Interviewer: The target is GTP pyrophosphokinase from Bacillales: MSESRVLHLEKTLTWMGFEDSIRALDWMKQEMCTDKGFSRHNGSHYYHHLVAVAQDLLDFGVKDQEIITASLLHDSIEDVEGITYLMIKDKFGQRVADMVQRVTKLKGIDYKNPENFIAYLKIILEDMGSCLIKASDRKHNIGTLLDATPEKKMRQALETETCIIPFLKEARNLYPRYAGYFFSVKTTVEPHIWEIKEHYAEVEKLNKIIQELQQRD

The starting minibinder is: NERSRRLLRVIMRVAAKVFIKANPEPTDRETRKAGEELYEYLDAAAVGFTLEEFVDEFRGSVAQARRDQ

Predicted structure:
Amino acid sequence: MSESRVLHLEKTLTWMGFEDSIRALDWMKQEMCTDKGFSRHNGSHYYHHLVAVAQDLLDFGVKDQEIITASLLHDSIEDVEGITYLMIKDKFGQRVADMVQRVTKLKGIDYKNPENFIAYLKIILEDMGSCLIKASDRKHNIGTLLDATPEKKMRQALETETCIIPFLKEARNLYPRYAGYFFSVKTTVEPHIWEIKEHYAEVEKLNKIIQELQQRD
Amino acid sequence: NERSRRLLRVIMRVAAKVFIKANPEPTDRETRKAGEELYEYLDAAAVGFTLEEFVDEFRGSVAQARRDQ
Repeated sequence: MSESRVLHLEKTLTWMGFEDSIRALDWMKQEMCTDKGFSRHNGSHYYHHLVAVAQDLLDFGVKDQEIITASLLHDSIEDVEGITYLMIKDKFGQRVADMVQRVTKLKGIDYKNPENFIAYLKIILEDMGSCLIKASDRKHNIGTLLDATPEKKMRQALETETCIIPFLKEARNLYPRYAGYFFSVKTTVEPHIWEIKEHYAEVEKLNKIIQELQQRD
Repeated sequence: NERSRRLLRVIMRVAAKVFIKANPEPTDRETRKAGEELYEYLDAAAVGFTLEEFVDEFRGSVAQARRDQ
């Protein structure tokens, strides 16, 4: 299933003449695969996430090769030892490198702290392409949490509700060309947030009942 | 270019705010070390910063972040 989506993206990029995006995808297939320890929660290649992010932008009419290339590279500096801003600049140009740098979390900062995550999102808000990449990234991540731990599911849901929803609203206002996309991402992720919160609220109720019954015996 | 350098300055200001919240009373040595680590991580040489230039600007950003608290 996921490899057919990789093939589809490759055909789409070829049709569009997006040679830089093809080179970026090929590079990420080599670097962010399961053989190198890069897996999704369901055990598939991590680069399937990158493909999904790029394809979603293309499907909504983003036809800017540099934005699509950066979307494929958006985790490269953050997650791949030895991939640097300079390497991306040399291979793909300064605009691509700058977009990847904007969406790259800083080493040593605790982004589980909402103030830090909000500050990070404010850097992204300064650039339309970076906003599109981050929105697509969150849409895919929140929609594919099935095999994540309960702690990760709740953390992602709360982070999305508290930080990402306001970010999407602000991006919609700043960048009216893609206002429909930012709204679509918001309405897509909101049900996932609600479903996760309701599930664990019900688990909490059940655990209290079990605890009371155990104490009676 | 100037757009890339401005991006790094925005990142530097955010990093300085986070640094001060974690280290409200940093020594100059601690501040310089944090600036040097950020310089390397951001690959700031690729957009034309020298280490000394970047660390000096980071120290200024930390001082400003401390005043804003």

Designer: All structures and effects on binding here are computed, not measured.

Interviewer: The first mutant combines Asp43Gly and Phe58Tyr. The binder's loop residue Asp43 touches target Tyr85 and hydrogen-bonds to the Leu86 backbone, while Phe58, in helix 3, has no consistent target contact. Would these mutations make the binder better?

Designer: Probably not; it looks far worse, with no reliable bound structure. Glycine may loosen the loop, or tyrosine may disturb the fold, but this pair cannot separate them.

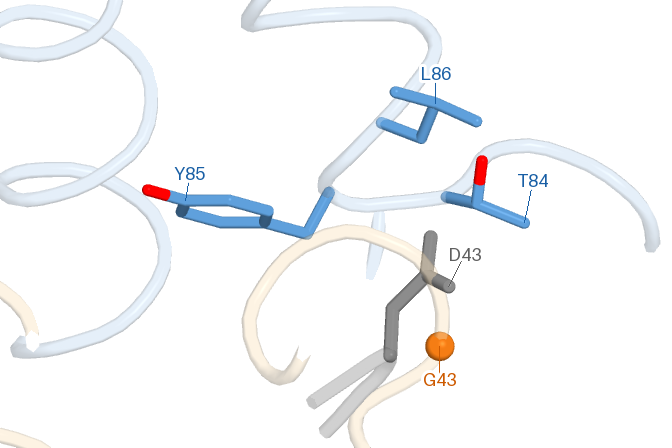
Asp43Gly laid onto the parent's pose near target Thr84, Tyr85 and Leu86, with the old side chain gray, the new residue orange and target residues blue. These views use one predicted model apiece and draw its polar contacts as dashes; the description keeps to bonds found in a majority of the models.

Interviewer: Ile11, in binder helix 1, rests against target Leu106 and Ile123. What consequence does Ile11Lys have?

Designer: Predicted binding becomes far stronger, and this mutant becomes the parent. Lysine keeps both contacts, adds target Arg102 and hydrogen-bonds to the Gln101 and Thr104 backbones, while nearby contacts shift. Its carbon chain probably preserves the packing as its amino group reaches backbone carbonyls.

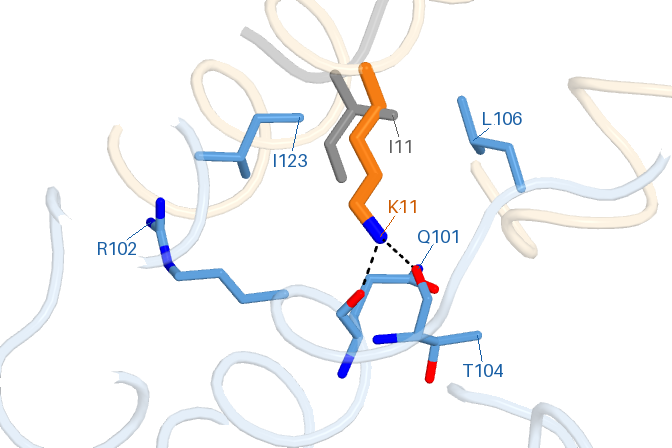
Ile11Lys with target Gln101, Arg102, Thr104, Leu106 and Ile123.

Interviewer: Further along that helix, Val18 touches target Ile109. Is binding diminished in the Val18Leu mutant?

Designer: Yes, greatly, in the prediction. No dependable pose emerges; perhaps the longer leucine does not fit the space.

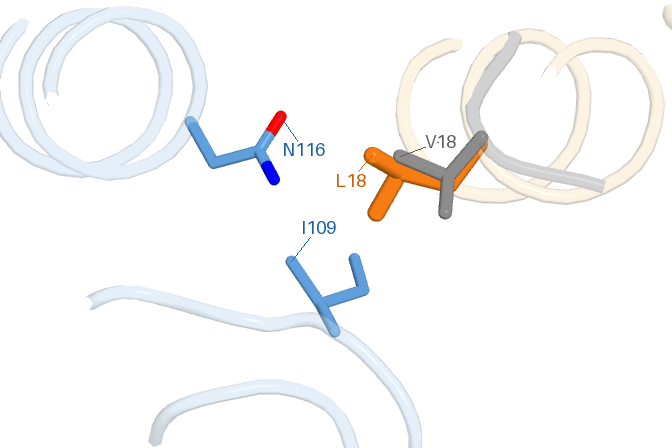
Val18Leu laid onto the parent's pose beside target Ile109 and Asn116.

Interviewer: Asn1, at the binder's tip, lies against target Gln94. Does Asn1Tyr compromise recognition?

Designer: No, predicted recognition is about the same, so the parent stays. Tyrosine only grazes target Lys89 and Gln94. Binder Arg3 loses both a salt bridge to target Asp127 and a like-charge approach to Arg102, which may offset each other.

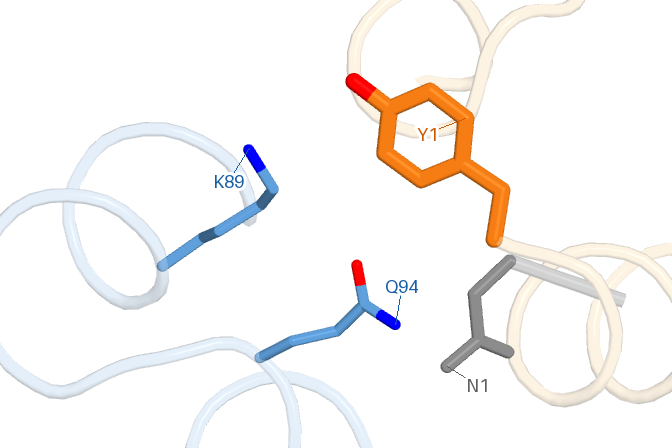
Asn1Tyr with target Lys89 and Gln94.

Interviewer: In helix 1, Leu8 touches target Gln101, and Lys11 bonds to the target's backbone. Would Leu8Ile with Lys11Phe be a stronger or a weaker candidate?

Designer: Far weaker, the prediction suggests, with no trustworthy pose. Phenylalanine cannot make lysine's hydrogen bonds, a plausible cause, though Leu8Ile may contribute.

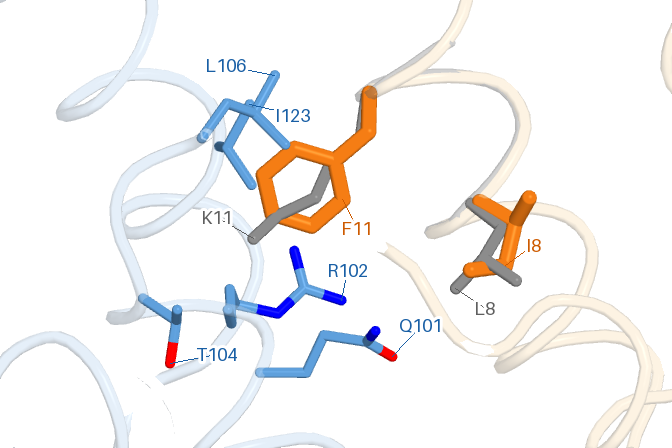
Leu8Ile and Lys11Phe with target Gln101, Arg102, Thr104, Leu106 and Ile123.

Interviewer: Would Lys11Thr alone, replacing that same backbone-binding lysine, make the binder better?

Designer: Probably not; it looks far worse, and its placement is uncertain. Threonine can donate a hydrogen bond but is probably too short to reach those carbonyls.

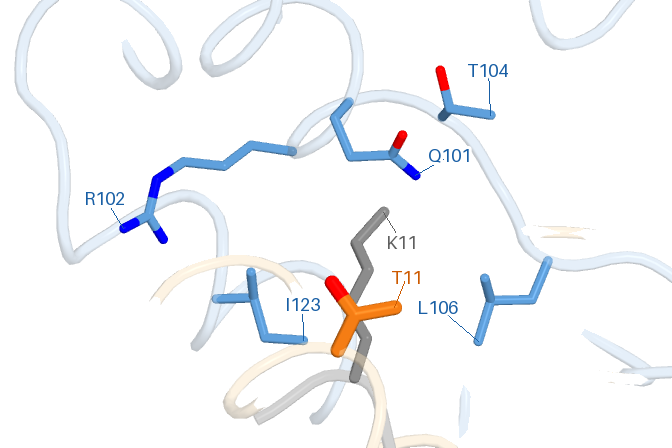
Lys11Thr with target Gln101, Arg102, Thr104, Leu106 and Ile123.

Interviewer: Next door, Val10 leans on target Ile123. What does Val10Gln do to binding?

Designer: Predicted binding becomes stronger, making this the new parent. Glutamine keeps that contact and hydrogen-bonds to target Glu126, while binder Lys11 gains a bond to the target's Arg102 backbone. The longer reach and polar tip probably help.

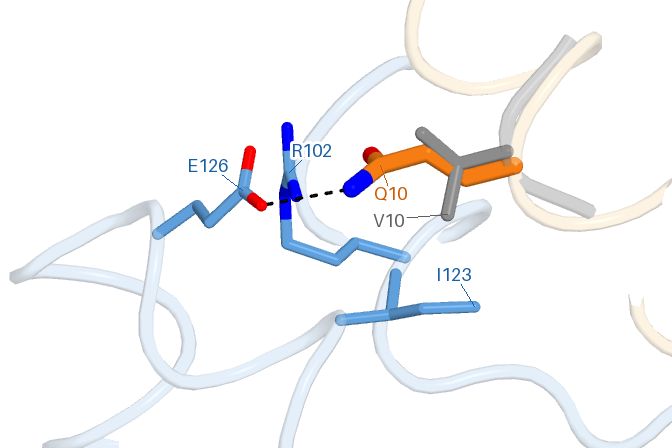
Val10Gln with target Arg102, Ile123 and Glu126.

Interviewer: Glu37, in binder helix 2, makes no lasting target contact. Does Glu37Asp diminish binding?

Designer: No, predicted binding is essentially unchanged, and the parent stays. Aspartate keeps the charge and likewise does not engage the target.

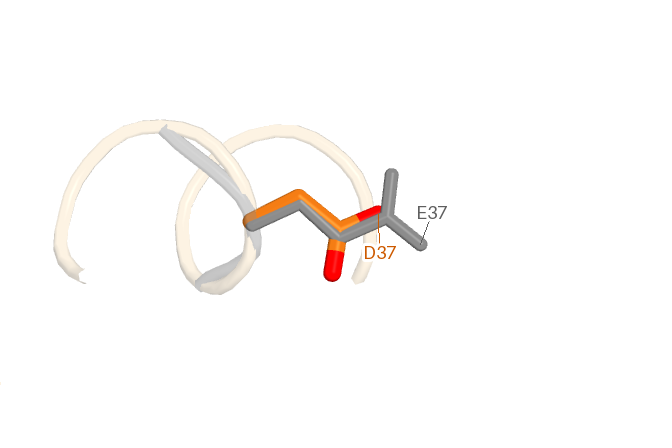
Glu37Asp, with no target residue close enough to draw.

Interviewer: Leu7, in helix 1, nestles against target Asp98, Gln101 and Arg102. Does Leu7Val compromise recognition?

Designer: Yes, recognition is predicted to suffer. Valine retains only the Arg102 contact, apparently being too short to span this stretch of target helix.

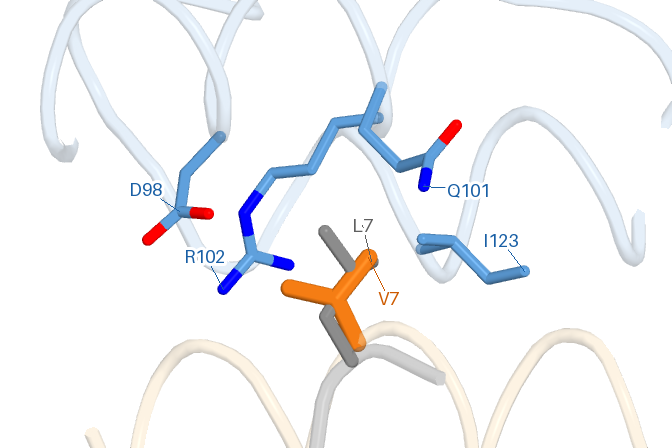
Leu7Val with target Asp98, Gln101, Arg102 and Ile123.

Interviewer: Leu7Tyr replaces that same leucine, together with Leu42Met in helix 2, where the Leu42 backbone hydrogen-bonds to target Gln101. Is this a stronger or a weaker candidate?

Designer: Far weaker by prediction, and it sits differently on the target. Tyr7 finds no stable partner, and Met42 only brushes target Leu206. The ring may be too bulky for the original site, but either mutation could be responsible.

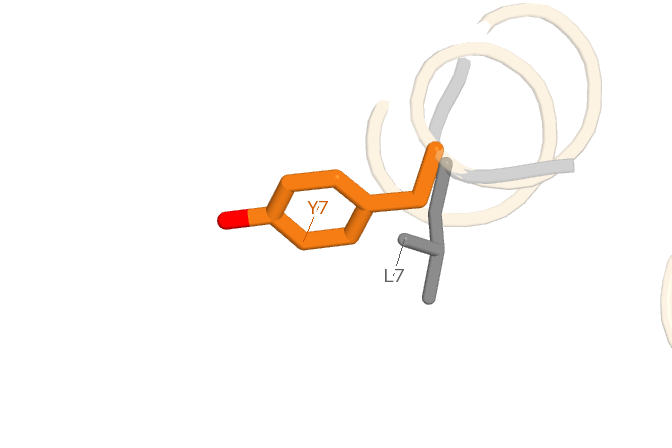
Leu7Tyr, with the parent laid onto the new pose and no target residue close enough to draw.

Interviewer: Binder Lys11 now bonds to the backbones of target Gln101, Arg102 and Thr104, and also touches Leu106 and Ile123. Would Lys11Val improve the binder?

Designer: Probably not; it looks far worse, without a convincing pose. Valine has neither the reach nor the amino group, and the substitutions here together suggest that both matter.

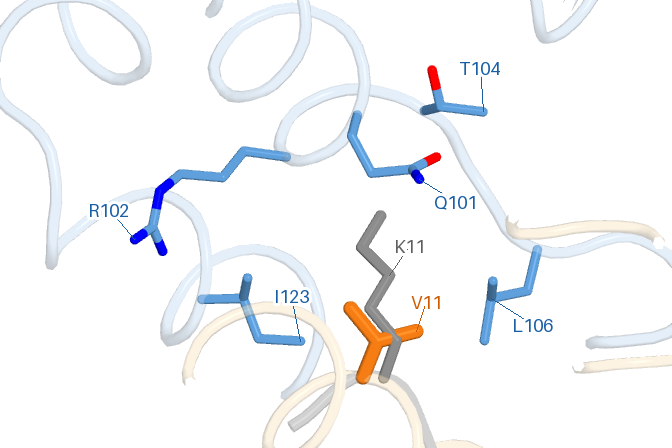
Lys11Val with target Gln101, Arg102, Thr104, Leu106 and Ile123.

Interviewer: Binder Gln10 contacts target Ile123 and Glu126. Tyr41, in helix 2, lies against target Leu106 and Lys107 and bonds to the Lys105 backbone. What follows from Gln10Met with Tyr41Glu?

Designer: Binding is expected to strengthen, and both mutations enter the parent. Met10 lies against Ile123 and Glu126, while Glu41 touches Lys107 and hydrogen-bonds to its backbone. Binder Lys11 loses its Arg102 bond and Ile123 contact. A flexible polar residue at 41 may suit this target loop, though the pair alone cannot assign credit.

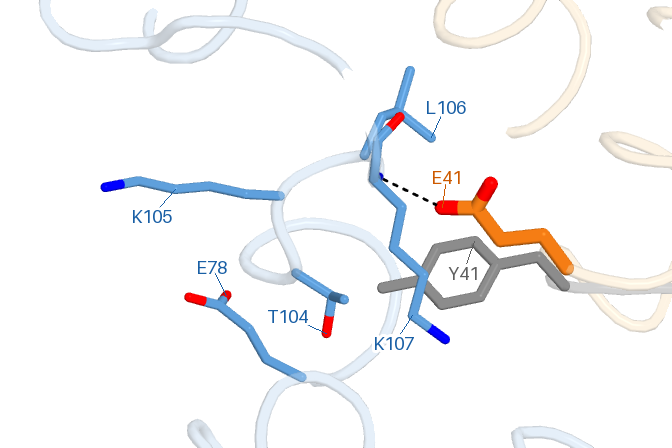
Tyr41Glu with target Glu78, Thr104, Lys105, Leu106 and Lys107.

Interviewer: Met10Arg replaces that methionine, alongside Ala46Val in the binder's loop. Ala46 touches target Tyr85 and Leu86, and its backbone bonds to Lys89. Is binding diminished?

Designer: No, it is predicted to hold about level, so the parent stays. Arg10 keeps the packing and forms a salt bridge with target Glu126, but binder Arg6 loses its own. Val46 trades the Lys89 bond for packing, and binder Val14 gains contact with target Ala119. Gains and losses may cancel.

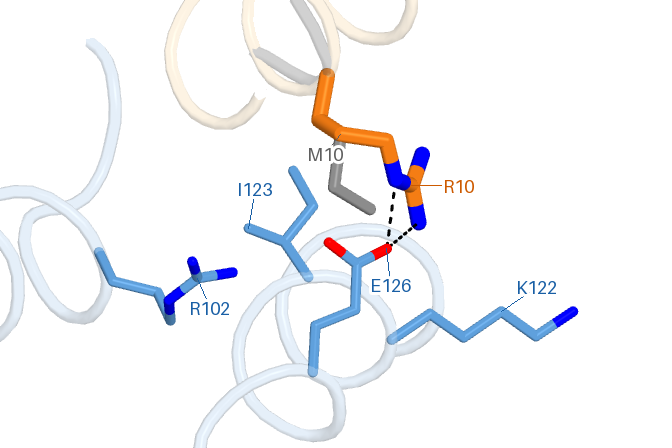
Met10Arg with target Arg102, Lys122, Ile123 and Glu126.

Interviewer: Lys21, in helix 1, forms a salt bridge with target Glu115. Does Lys21Arg compromise recognition?

Designer: No, modelled recognition is unaffected, and the parent keeps lysine. Arginine makes the same bridge, so either positive side chain seems to serve.

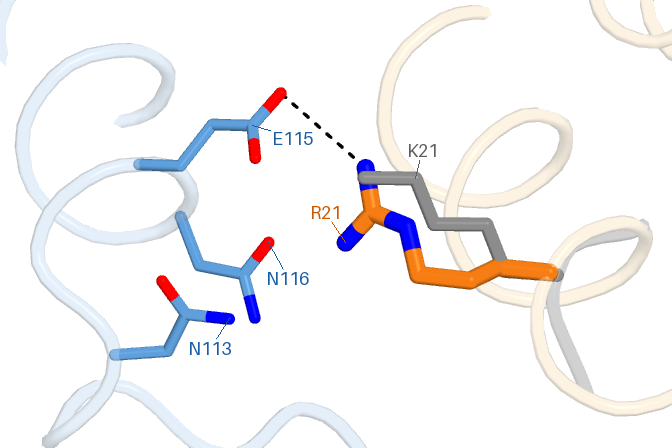
Lys21Arg with target Asn113, Glu115 and Asn116.

Interviewer: Binder Glu41 holds target Lys107, and binder Asp43 contacts target Tyr85 and Leu86. Would Glu41Gln with Asp43Gly be stronger or weaker?

Designer: Neither; it is predicted to be equivalent, and the parent stays. Gln41 keeps the Lys107 contacts, suggesting that negative charge is unnecessary. Gly43 loses the Leu86 bond and only skims Tyr85, while binder Asn1 gains a bond to target Gln94. Tolerance of glycine casts suspicion on Phe58Tyr in the first mutant, although that parent differs.

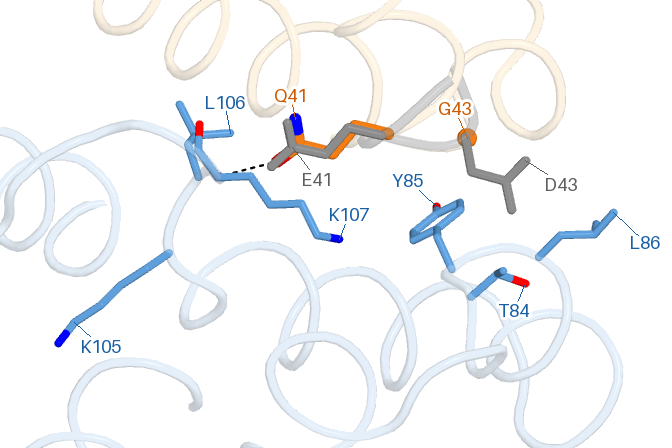
Glu41Gln and Asp43Gly with target Tyr85, Leu86, Lys105, Leu106 and Lys107.

Interviewer: Binder Met10 rests on target Ile123 and Glu126. What consequence does the reversal, Met10Gln, have?

Designer: Essentially none is predicted, so methionine stays. Glutamine touches Ile123 and hydrogen-bonds to Glu126 again. Since the two seem interchangeable, Tyr41Glu probably accounts for the earlier paired gain.

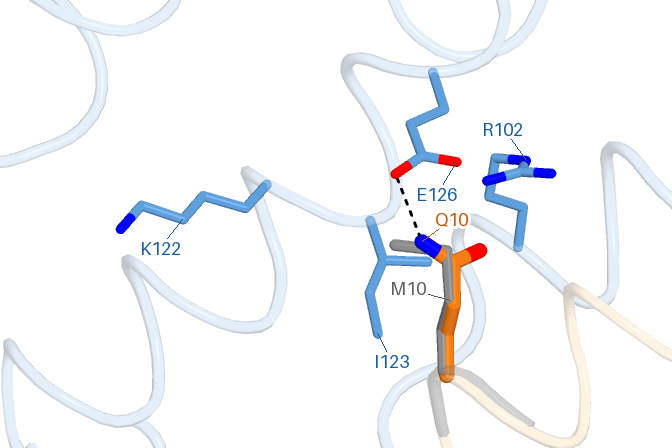
Met10Gln with target Arg102, Lys122, Ile123 and Glu126.

Interviewer: Arg6, in helix 1, has a salt bridge to target Glu126. Would Arg6Val make the binder better?

Designer: Probably not; it looks unchanged. Valine makes no persistent target contact, so the bridge appears dispensable, perhaps because water competes for those charges.

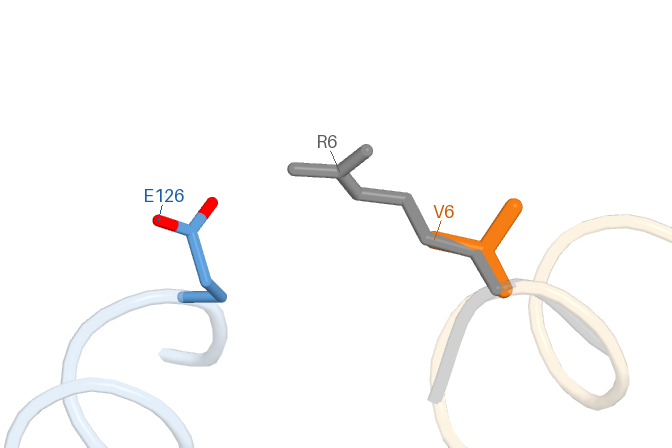
Arg6Val with target Glu126.

Interviewer: Which design ranks best overall?

Designer: The parent carrying Val10Met, Ile11Lys and Tyr41Glu, predicted to bind far better than the start, with a confidently modelled interface: NERSRRLLRMKMRVAAKVFIKANPEPTDRETRKAGEELYEELDAAAVGFTLEEFVDEFRGSVAQARRDQ

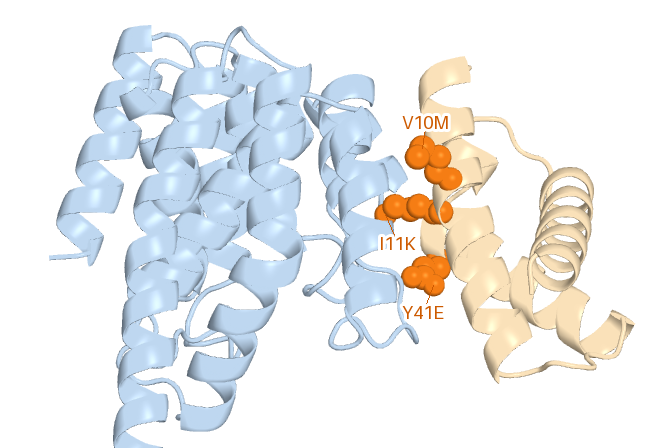
The final complex, with the target pale blue, the binder pale orange and side chains that differ from the start as orange spheres.

Interviewer: What does this target want from a binder?

Designer: Above all, the predictions favor lysine at binder position 11, lying against target Leu106 and reaching the Gln101 and Thr104 backbones. On the same helix, they favor leucine at 7 against target Asp98, Gln101 and Arg102, a long side chain such as methionine or glutamine at 10 across Ile123 and Glu126, and compact valine at 18 beside Ile109. At 41 they favor glutamate, or apparently glutamine, bonding to the target's Lys107 backbone.

Either lysine or arginine at 21 pairs with target Glu115. The binder loop covering target Tyr85 and Leu86 seems to allow some variation, as do binder positions 1, 6 and 37. The predictions argue against short or purely hydrophobic residues at 11, valine at 7 and leucine at 18. Tyrosine at 7 or 58 is also suspect, though each appears only alongside another mutation.